A binder for the LutC/YkgG family protein of Saccharospirillum faces a mixed chemical problem. The site combines an exposed strand edge, whose backbone offers hydrogen bonds, with hydrophobic side chains and scattered charges on nearby helices and loops. Every structure here is modelled, and each effect on binding comes from a calculation on the interface rather than an experiment.

Target sequence: MTSSARQTILSRLRERTSQPASQPPDFRVMNTRRWSLEDGIERFIAQQASVHGDVQRVHEPDLATAVLSRLHQAGAHRVLIAPSQGLRDALVTRAQNIDFQGYDQKVEAWQSELFHQTDAAITSCHAGLADTGSLVVIPSPEEPRLMTLAPPLHIAILPVSRLFSSWYQLITEEDWTGPMPTNTLLISGPSKTADIEQTLVYGAHGPKALTVFLVDGI

Starting minibinder, 94 residues: GRLRYFYFRGAGDLARLFEHLAPEFPGYLAYAFILMAAKGDLALARRLMRAYERAYRAASPERREAFRAELRRLRDRYARSHPEVSRFLERLLR

The predicted pose of the binder on its target:
């Protein structure tokens, strides 16, 4: 990330929170009991819905069928999914007229295909955050940052067990005061060009649609 | 509206995000100063500690009491690795 892009993002954060708070300070974020699992799920769904994110809660045995239904609804025929993603084999076995490809790090060929021919990308998530309705994604060689950004549909797979109440809970339980990810994405809904400067990806815009599968049993 | 896509590099960006969230969620200041102390930016850590102290003392006695168990846990957790943070938390608990 360039220094200019980082400053632009931080300025927009400060601008959006300059309005005075009307309520006393809320320390609930430090008390995980206030966010029961079900309350957290309801809040995550509501926060995503407020920005037109789509959250579908499913049990693990139903996940492949639900993903295929969503891909069919979108008319998706070319789909990126990491080779090591556990869902991949079930999708490949059951799908008709869908070409599942892994990301190939031979960048020149894949960048063109990613932007022009890929209809959807399916990625894992490191975590979800209920308080803000956000996904925490840590890019990897098999799930690079562009998978969350370039295809028009982003499908994110989030285990219910990876839904935290807040950043505070996540960094406390994983002890980010020690080693922490060098690069992290926070994704809180489908992107629009007006919402984000995409200087780090040279003119790319975010996906038009985001579907989060919130999965019980994994 | 809410920002929808952020790319962060390292603890400094995360601490600034926590500072941004602090008007609504002042507990995030605690993790902001802990992160900065852990990464060696003691000037920023001390500034964030002072901001946290102001928010903590401005909170109602009931809200301060709800935090004290967590403050003790953090004090004990960081006593060896981050003694400046631990000493600050001990002063708040007095």

The binder initially pairs its strand with target T184, L186 and S188, while its first two helices cover target W167, Y168 and I171. Each design is made from the running best and compared with it, beginning with this sequence.

## Design 1: positions 3 and 8

The swaps are L to D at position 3, which grazes target S188 and D195, and F to W at position 8, whose backbone pairs with target T184. Predicted binding is greatly reduced, and no reliable complex emerges. Either the charge or the larger ring could be responsible.

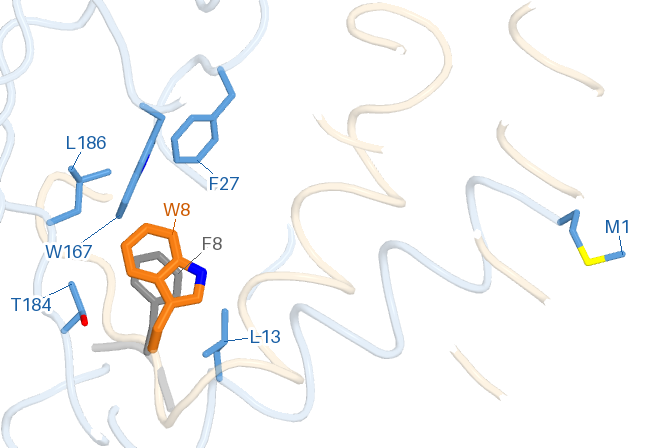
F to W at position 8, with the old side chain gray, the new one orange, and target residues including W167, T184 and L186 blue. Here and below, any dashes link polar atoms that lie close in one sampled model; the text goes by what most predictions agree on, which may be fewer bonds.

## Design 2: positions 28 and 70

Y to F at position 28 accompanies E to Q at position 70. The tyrosine lies against target W167 and Y168 and hydrogen-bonds to D131 and the W167 backbone; the glutamate brushes target M30. The pair is expected to reduce affinity. The pose shifts and binder F28 keeps only its packing against target W167, so the missing hydroxyl is a plausible but unproven cause.

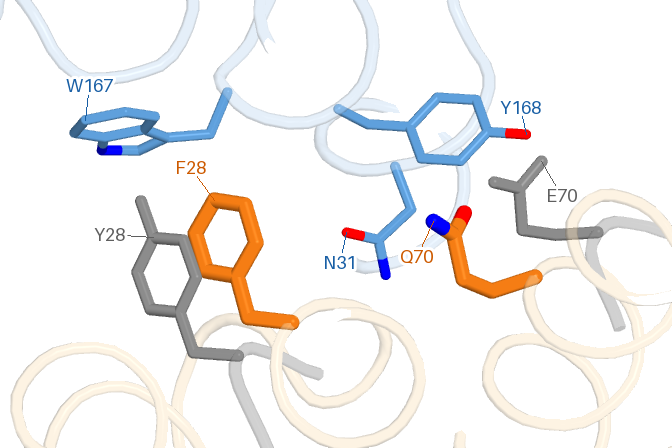
Y to F at position 28 and E to Q at position 70 near target N31, W167 and Y168, with the old binder overlaid on the new pose.

## Design 3: position 5

Y to W at position 5 enlarges a strand residue that hydrogen-bonds to target T148 and nestles among L149, L185, I187 and I196. Predicted binding is essentially unchanged, and the swap is not kept. Tryptophan preserves those contacts and adds target R145 and T199, suggesting room for either ring.

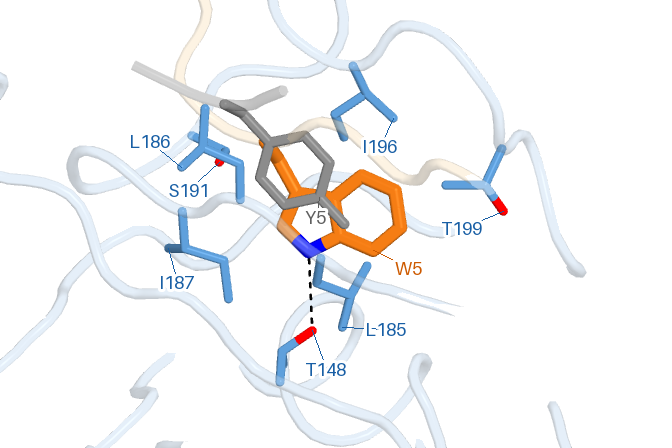
Y to W at position 5 among target T148, L185, I187 and I196.

## Design 4: position 6

F to H at position 6 alters a residue whose backbone pairs with target L186. This is predicted to be tolerated, though the running best stands. In a shifted pose, histidine keeps the pairing and leans on L186, probably because backbone bonding demands no particular ring.

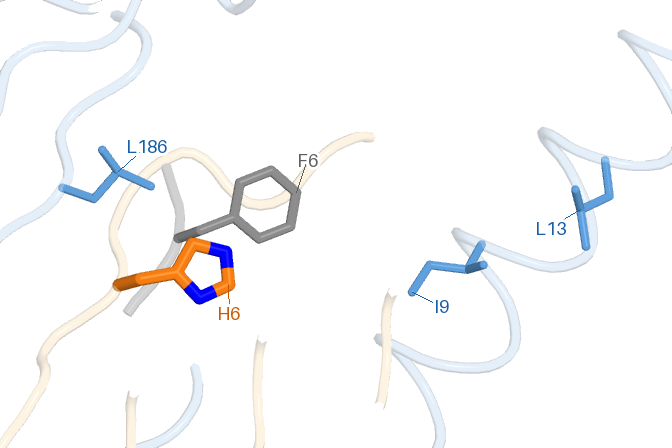
F to H at position 6 beside target I9, L13 and L186.

## Design 5: positions 9 and 30

R to Y at position 9 comes with A to I at position 30. The arginine skims target T182 and N183, and the alanine target M30. Predicted binding stays about level, and neither swap is kept. The tyrosine settles against T182 and N183, while the isoleucine finds no lasting partner. Packing lost elsewhere as the pose moves may offset any gain.

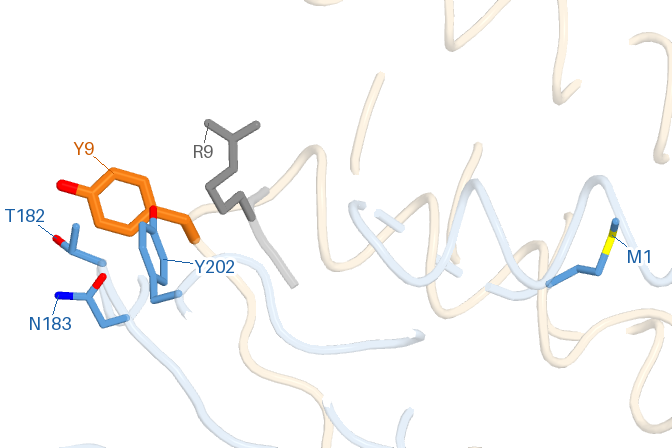
R to Y at position 9 beside target T182 and N183.

## Design 6: positions 2 and 8

The swaps are R to E at position 2 and F to L at position 8. The arginine hydrogen-bonds to target Q47 and T132 and touches V51; the phenylalanine pairs with the target T184 backbone. This design is expected to be a stronger binder and becomes the running best.

Leucine retains the pairing and packs against target T184, L186 and L200, while glutamate gives up the arginine's hydrogen bonds. As the pose shifts, binder L3 reaches target L210 and binder R4 forms a salt bridge with target E197. A branched aliphatic side chain may fit this surface better than a ring, but neither swap can be credited alone.

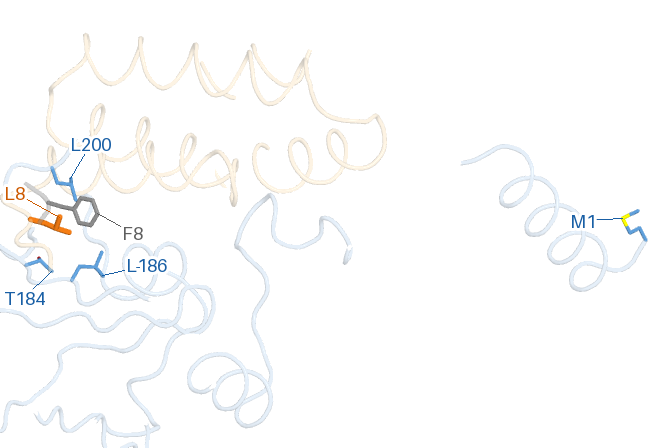
F to L at position 8 with target T184, L186 and L200.

## Design 7: position 77

R to I at position 77 replaces a fourth-helix residue resting on target T172. The swap is predicted to be damaging. Isoleucine contacts target P25 instead; a long, polar side chain probably suits the surface around T172 better.

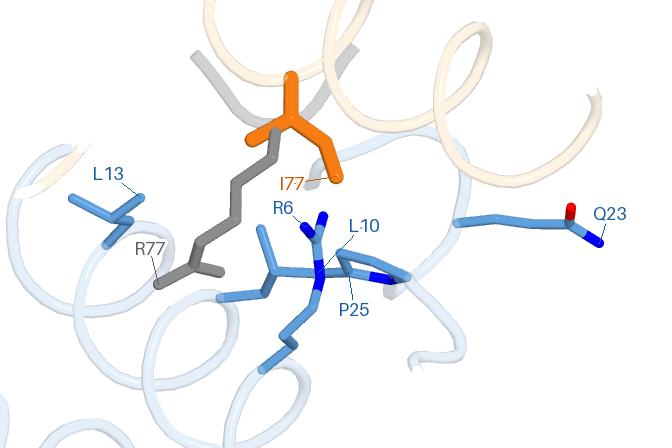
R to I at position 77 near target Q23 and P25, with the old binder overlaid on the new pose.

## Design 8: position 27

G to V at position 27 adds bulk where the second helix grazes target V29 and M30. Predicted binding is reduced. Valine meets target Y168, but the pose shifts and binder A38 and K39 lose contacts with target T177. The added bulk may displace the helix.

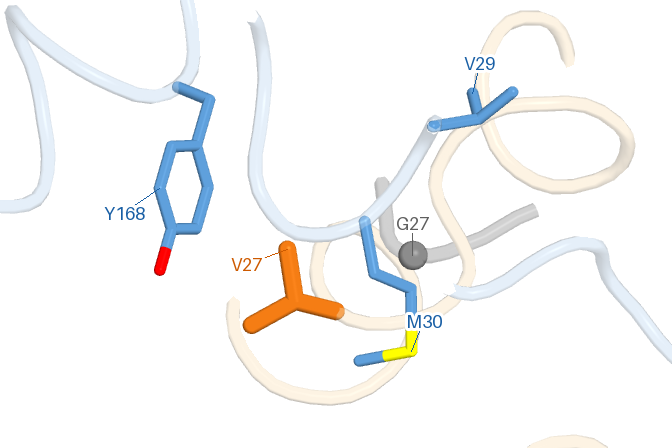
G to V at position 27 near target V29, M30 and Y168.

## Design 9: position 65

E to R at position 65 reverses the charge of a fourth-helix residue with no stable target contact. The swap is predicted to be advantageous and joins the running best.

Arginine has no stable partner either, so local contacts do not explain the result. Elsewhere, binder G10, L21 and F25 gain contacts with target N183, W167 and M30 respectively, while binder K39 loses hydrogen bonds to the target backbone. The effect may be indirect, perhaps electrostatic.

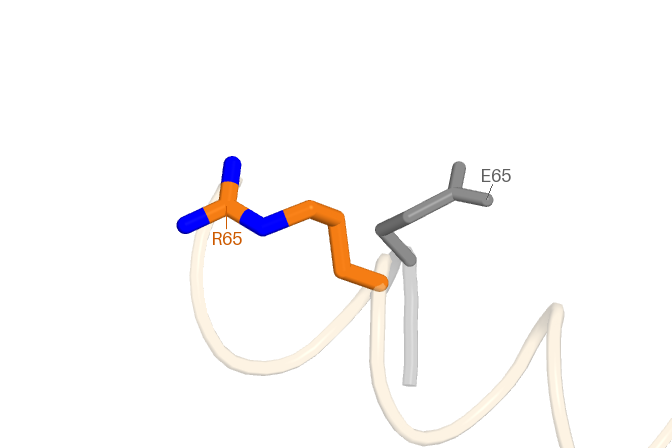
E to R at position 65, with the old binder overlaid on the new pose and no target residue close enough to draw.

## Design 10: position 3

L to P at position 3 changes the loop residue just before the strand, now packed against target V51, I187 and L210. This design is expected to be a much weaker binder. The pose moves, and proline only skims target G203 and A204. Its short, rigid ring probably cannot cover the hydrophobic patch that leucine reaches.

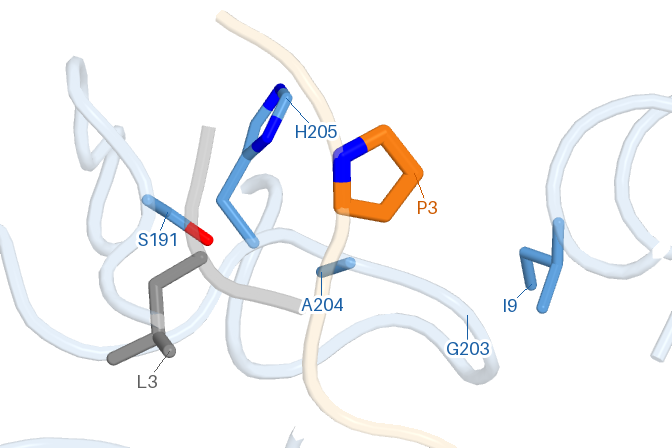
L to P at position 3 near target G203, A204 and H205, with the old binder overlaid on the new pose.

## Design 11: positions 3 and 39

L to P at position 3 again removes the leucine from that patch, now alongside K to H at position 39, which brushes target G178 and M180. Predicted binding falls sharply. Histidine hydrogen-bonds to the target W176 backbone and touches M180, but proline has no steady partner. The second swap evidently cannot rescue the first.

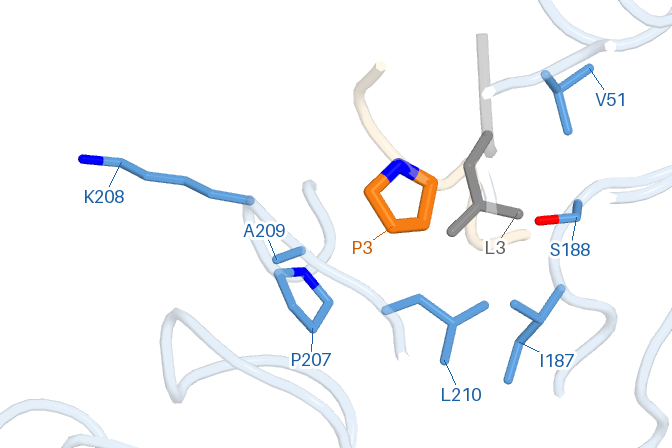
L to P at position 3 with target V51, I187 and L210.

## Design 12: positions 31 and 36

The second helix receives Y to Q at position 31 and M to Q at position 36. The tyrosine covers target Y168, I171 and T177; the methionine has no consistent target contact. Together they are predicted to be severely damaging, with no dependable pose. Losing the ring may strip away packing, or the glutamines may unsettle the binder's fold.

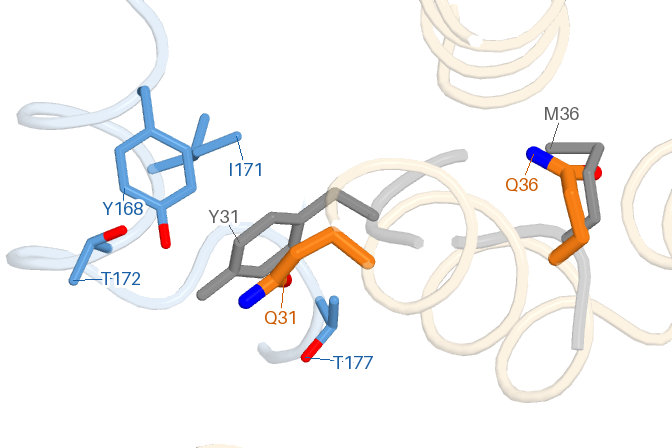
Y to Q at position 31 and M to Q at position 36, overlaid on the earlier pose with target Y168, I171 and T177.

## Design 13: positions 2 and 4

E to P at position 2 joins R to P at position 4. The glutamate grazes target V51 and H205, while the arginine pairs with the target S188 backbone and salt-bridges to E197. The swaps are expected to reduce affinity greatly. A backbone bond to S188 survives, but the salt bridge is gone. Lost charge or a stiffened backbone could explain the drop.

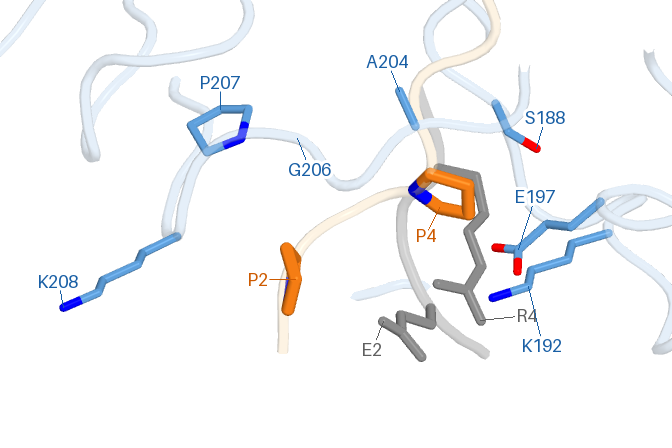
E to P at position 2 and R to P at position 4 near target S188, E197, G206 and P207.

## Design 14: position 39

K to H at position 39 now appears alone, replacing the lysine that lightly touches target G178 and M180. A far weaker binder is expected. Histidine packs against M180, yet binder G10 and L21 lose contacts with target N183 and W167. Lysine's charge or flexibility may matter, though the local contacts hardly explain so large an effect.

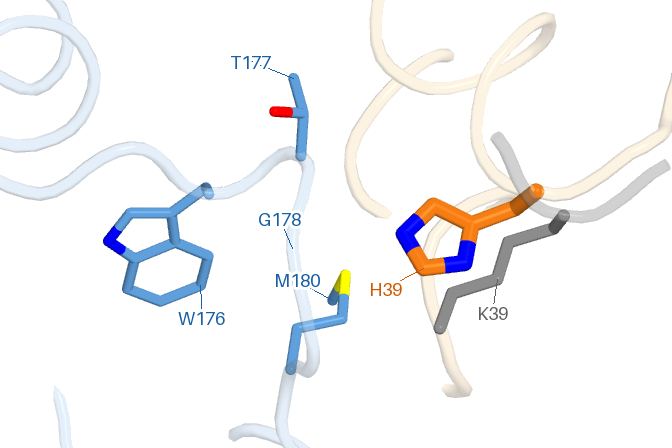
K to H at position 39 beside target W176, T177, G178 and M180.

## Design 15: positions 13 and 25

The swaps are D to Y at position 13, which rests on target L200, and F to W at position 25, which sits among target M30, N31, T32 and Y168. Predicted binding is reduced. Tyrosine only grazes target L13 and L200, and tryptophan loses target N31. Either larger side chain may fit less well.

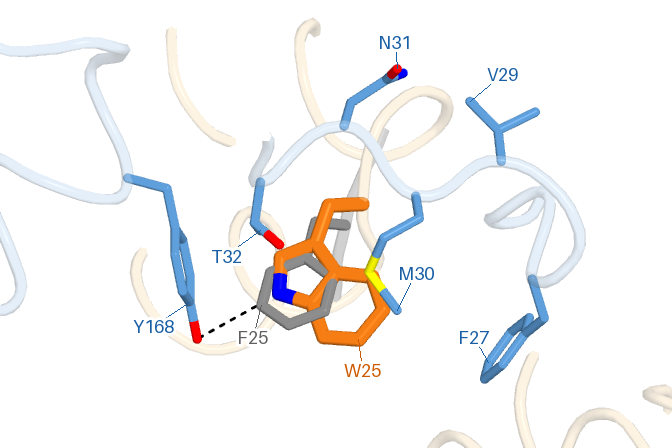
F to W at position 25 among target M30, N31, T32 and Y168.

## Design 16: positions 4 and 55

R to A at position 4 shortens the partner of target S188 and E197, while A to V at position 55 enlarges a third-helix residue touching target P25. The combination is predicted to be highly damaging. Binder A4 keeps the backbone bond without the salt bridge, and valine loses target P25. With no proline introduced, suspicion falls on the lost charge, although valine may contribute.

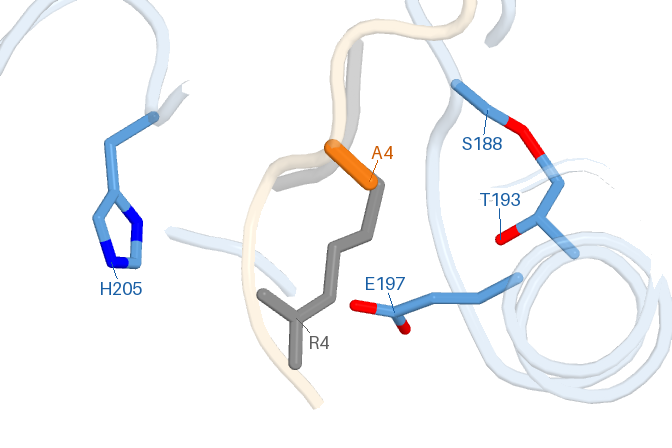
R to A at position 4 near target S188 and E197.

## Design 17: positions 4 and 8

R to P at position 4 comes with L to F at position 8. The arginine engages target S188 and E197, and the leucine target T184 and L200. Predicted binding drops steeply. Both backbone pairings persist, but the pose shifts, the salt bridge disappears and phenylalanine touches target L186 in place of L200. Either loss could contribute.

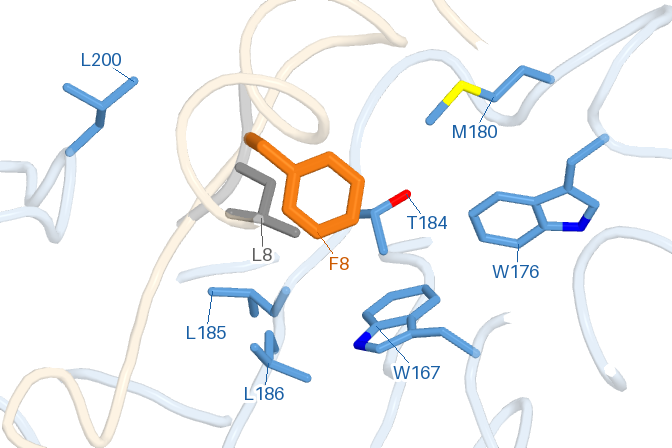
L to F at position 8 with target T184, L186 and L200.

## Design 18: position 70

E to Q at position 70 neutralizes a fourth-helix residue that now hydrogen-bonds to target Y168. This swap is expected to reduce affinity sharply. Glutamine holds no steady contact, and binder L3 slips off target V51 and I187. A carboxylate is probably the better acceptor for the tyrosine hydroxyl. This swap may also have contributed in design 2, although the starting pose lacks that bond.

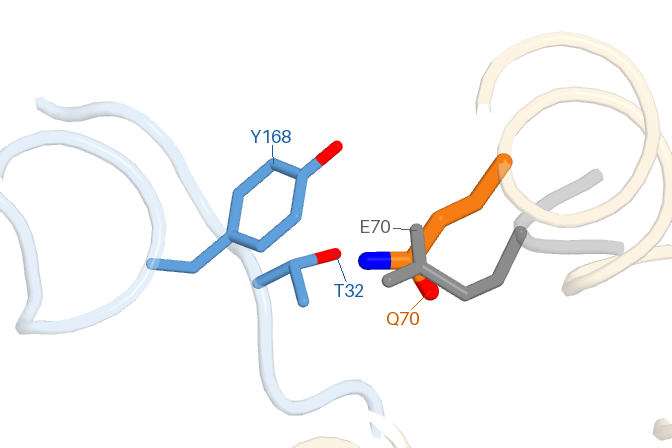
E to Q at position 70 near target T32 and Y168, with the old binder overlaid on the new pose.

## What the target asks of a binder

The overall best is design 9, carrying R to E at position 2, F to L at position 8 and E to R at position 65. Its interface is confidently modelled, and it is expected to be a much stronger binder than the start.

Final sequence: GELRYFYLRGAGDLARLFEHLAPEFPGYLAYAFILMAAKGDLALARRLMRAYERAYRAASPERRRAFRAELRRLRDRYARSHPEVSRFLERLLR

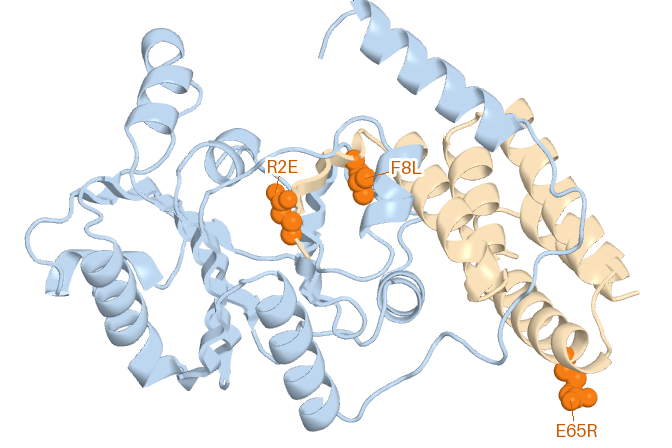
The final complex, with the target pale blue, the binder pale orange and side chains that differ from the start as orange spheres.

The predictions favor a binder strand whose positions 4, 6 and 8 pair with target S188, L186 and T184. Leucine at position 3 covers target V51, I187 and L210. Arginine at position 4, facing target E197, and leucine at position 8 also appear favored, though only combined swaps support them. In the starting design, position 5 accepts tyrosine or tryptophan, and position 6 phenylalanine or histidine.

Beyond the strand, the favored model covers target W167, Y168 and I171 with hydrophobic and aromatic side chains: binder L17, F18, L21, F25, Y28 and Y31. Single swaps favor glycine at position 27, lysine at 39, glutamate at 70, and arginine at 65 and 77. The predictions argue against proline near the start of the strand, extra bulk at position 27 and removing those helical charges, even when the replacement makes a new contact.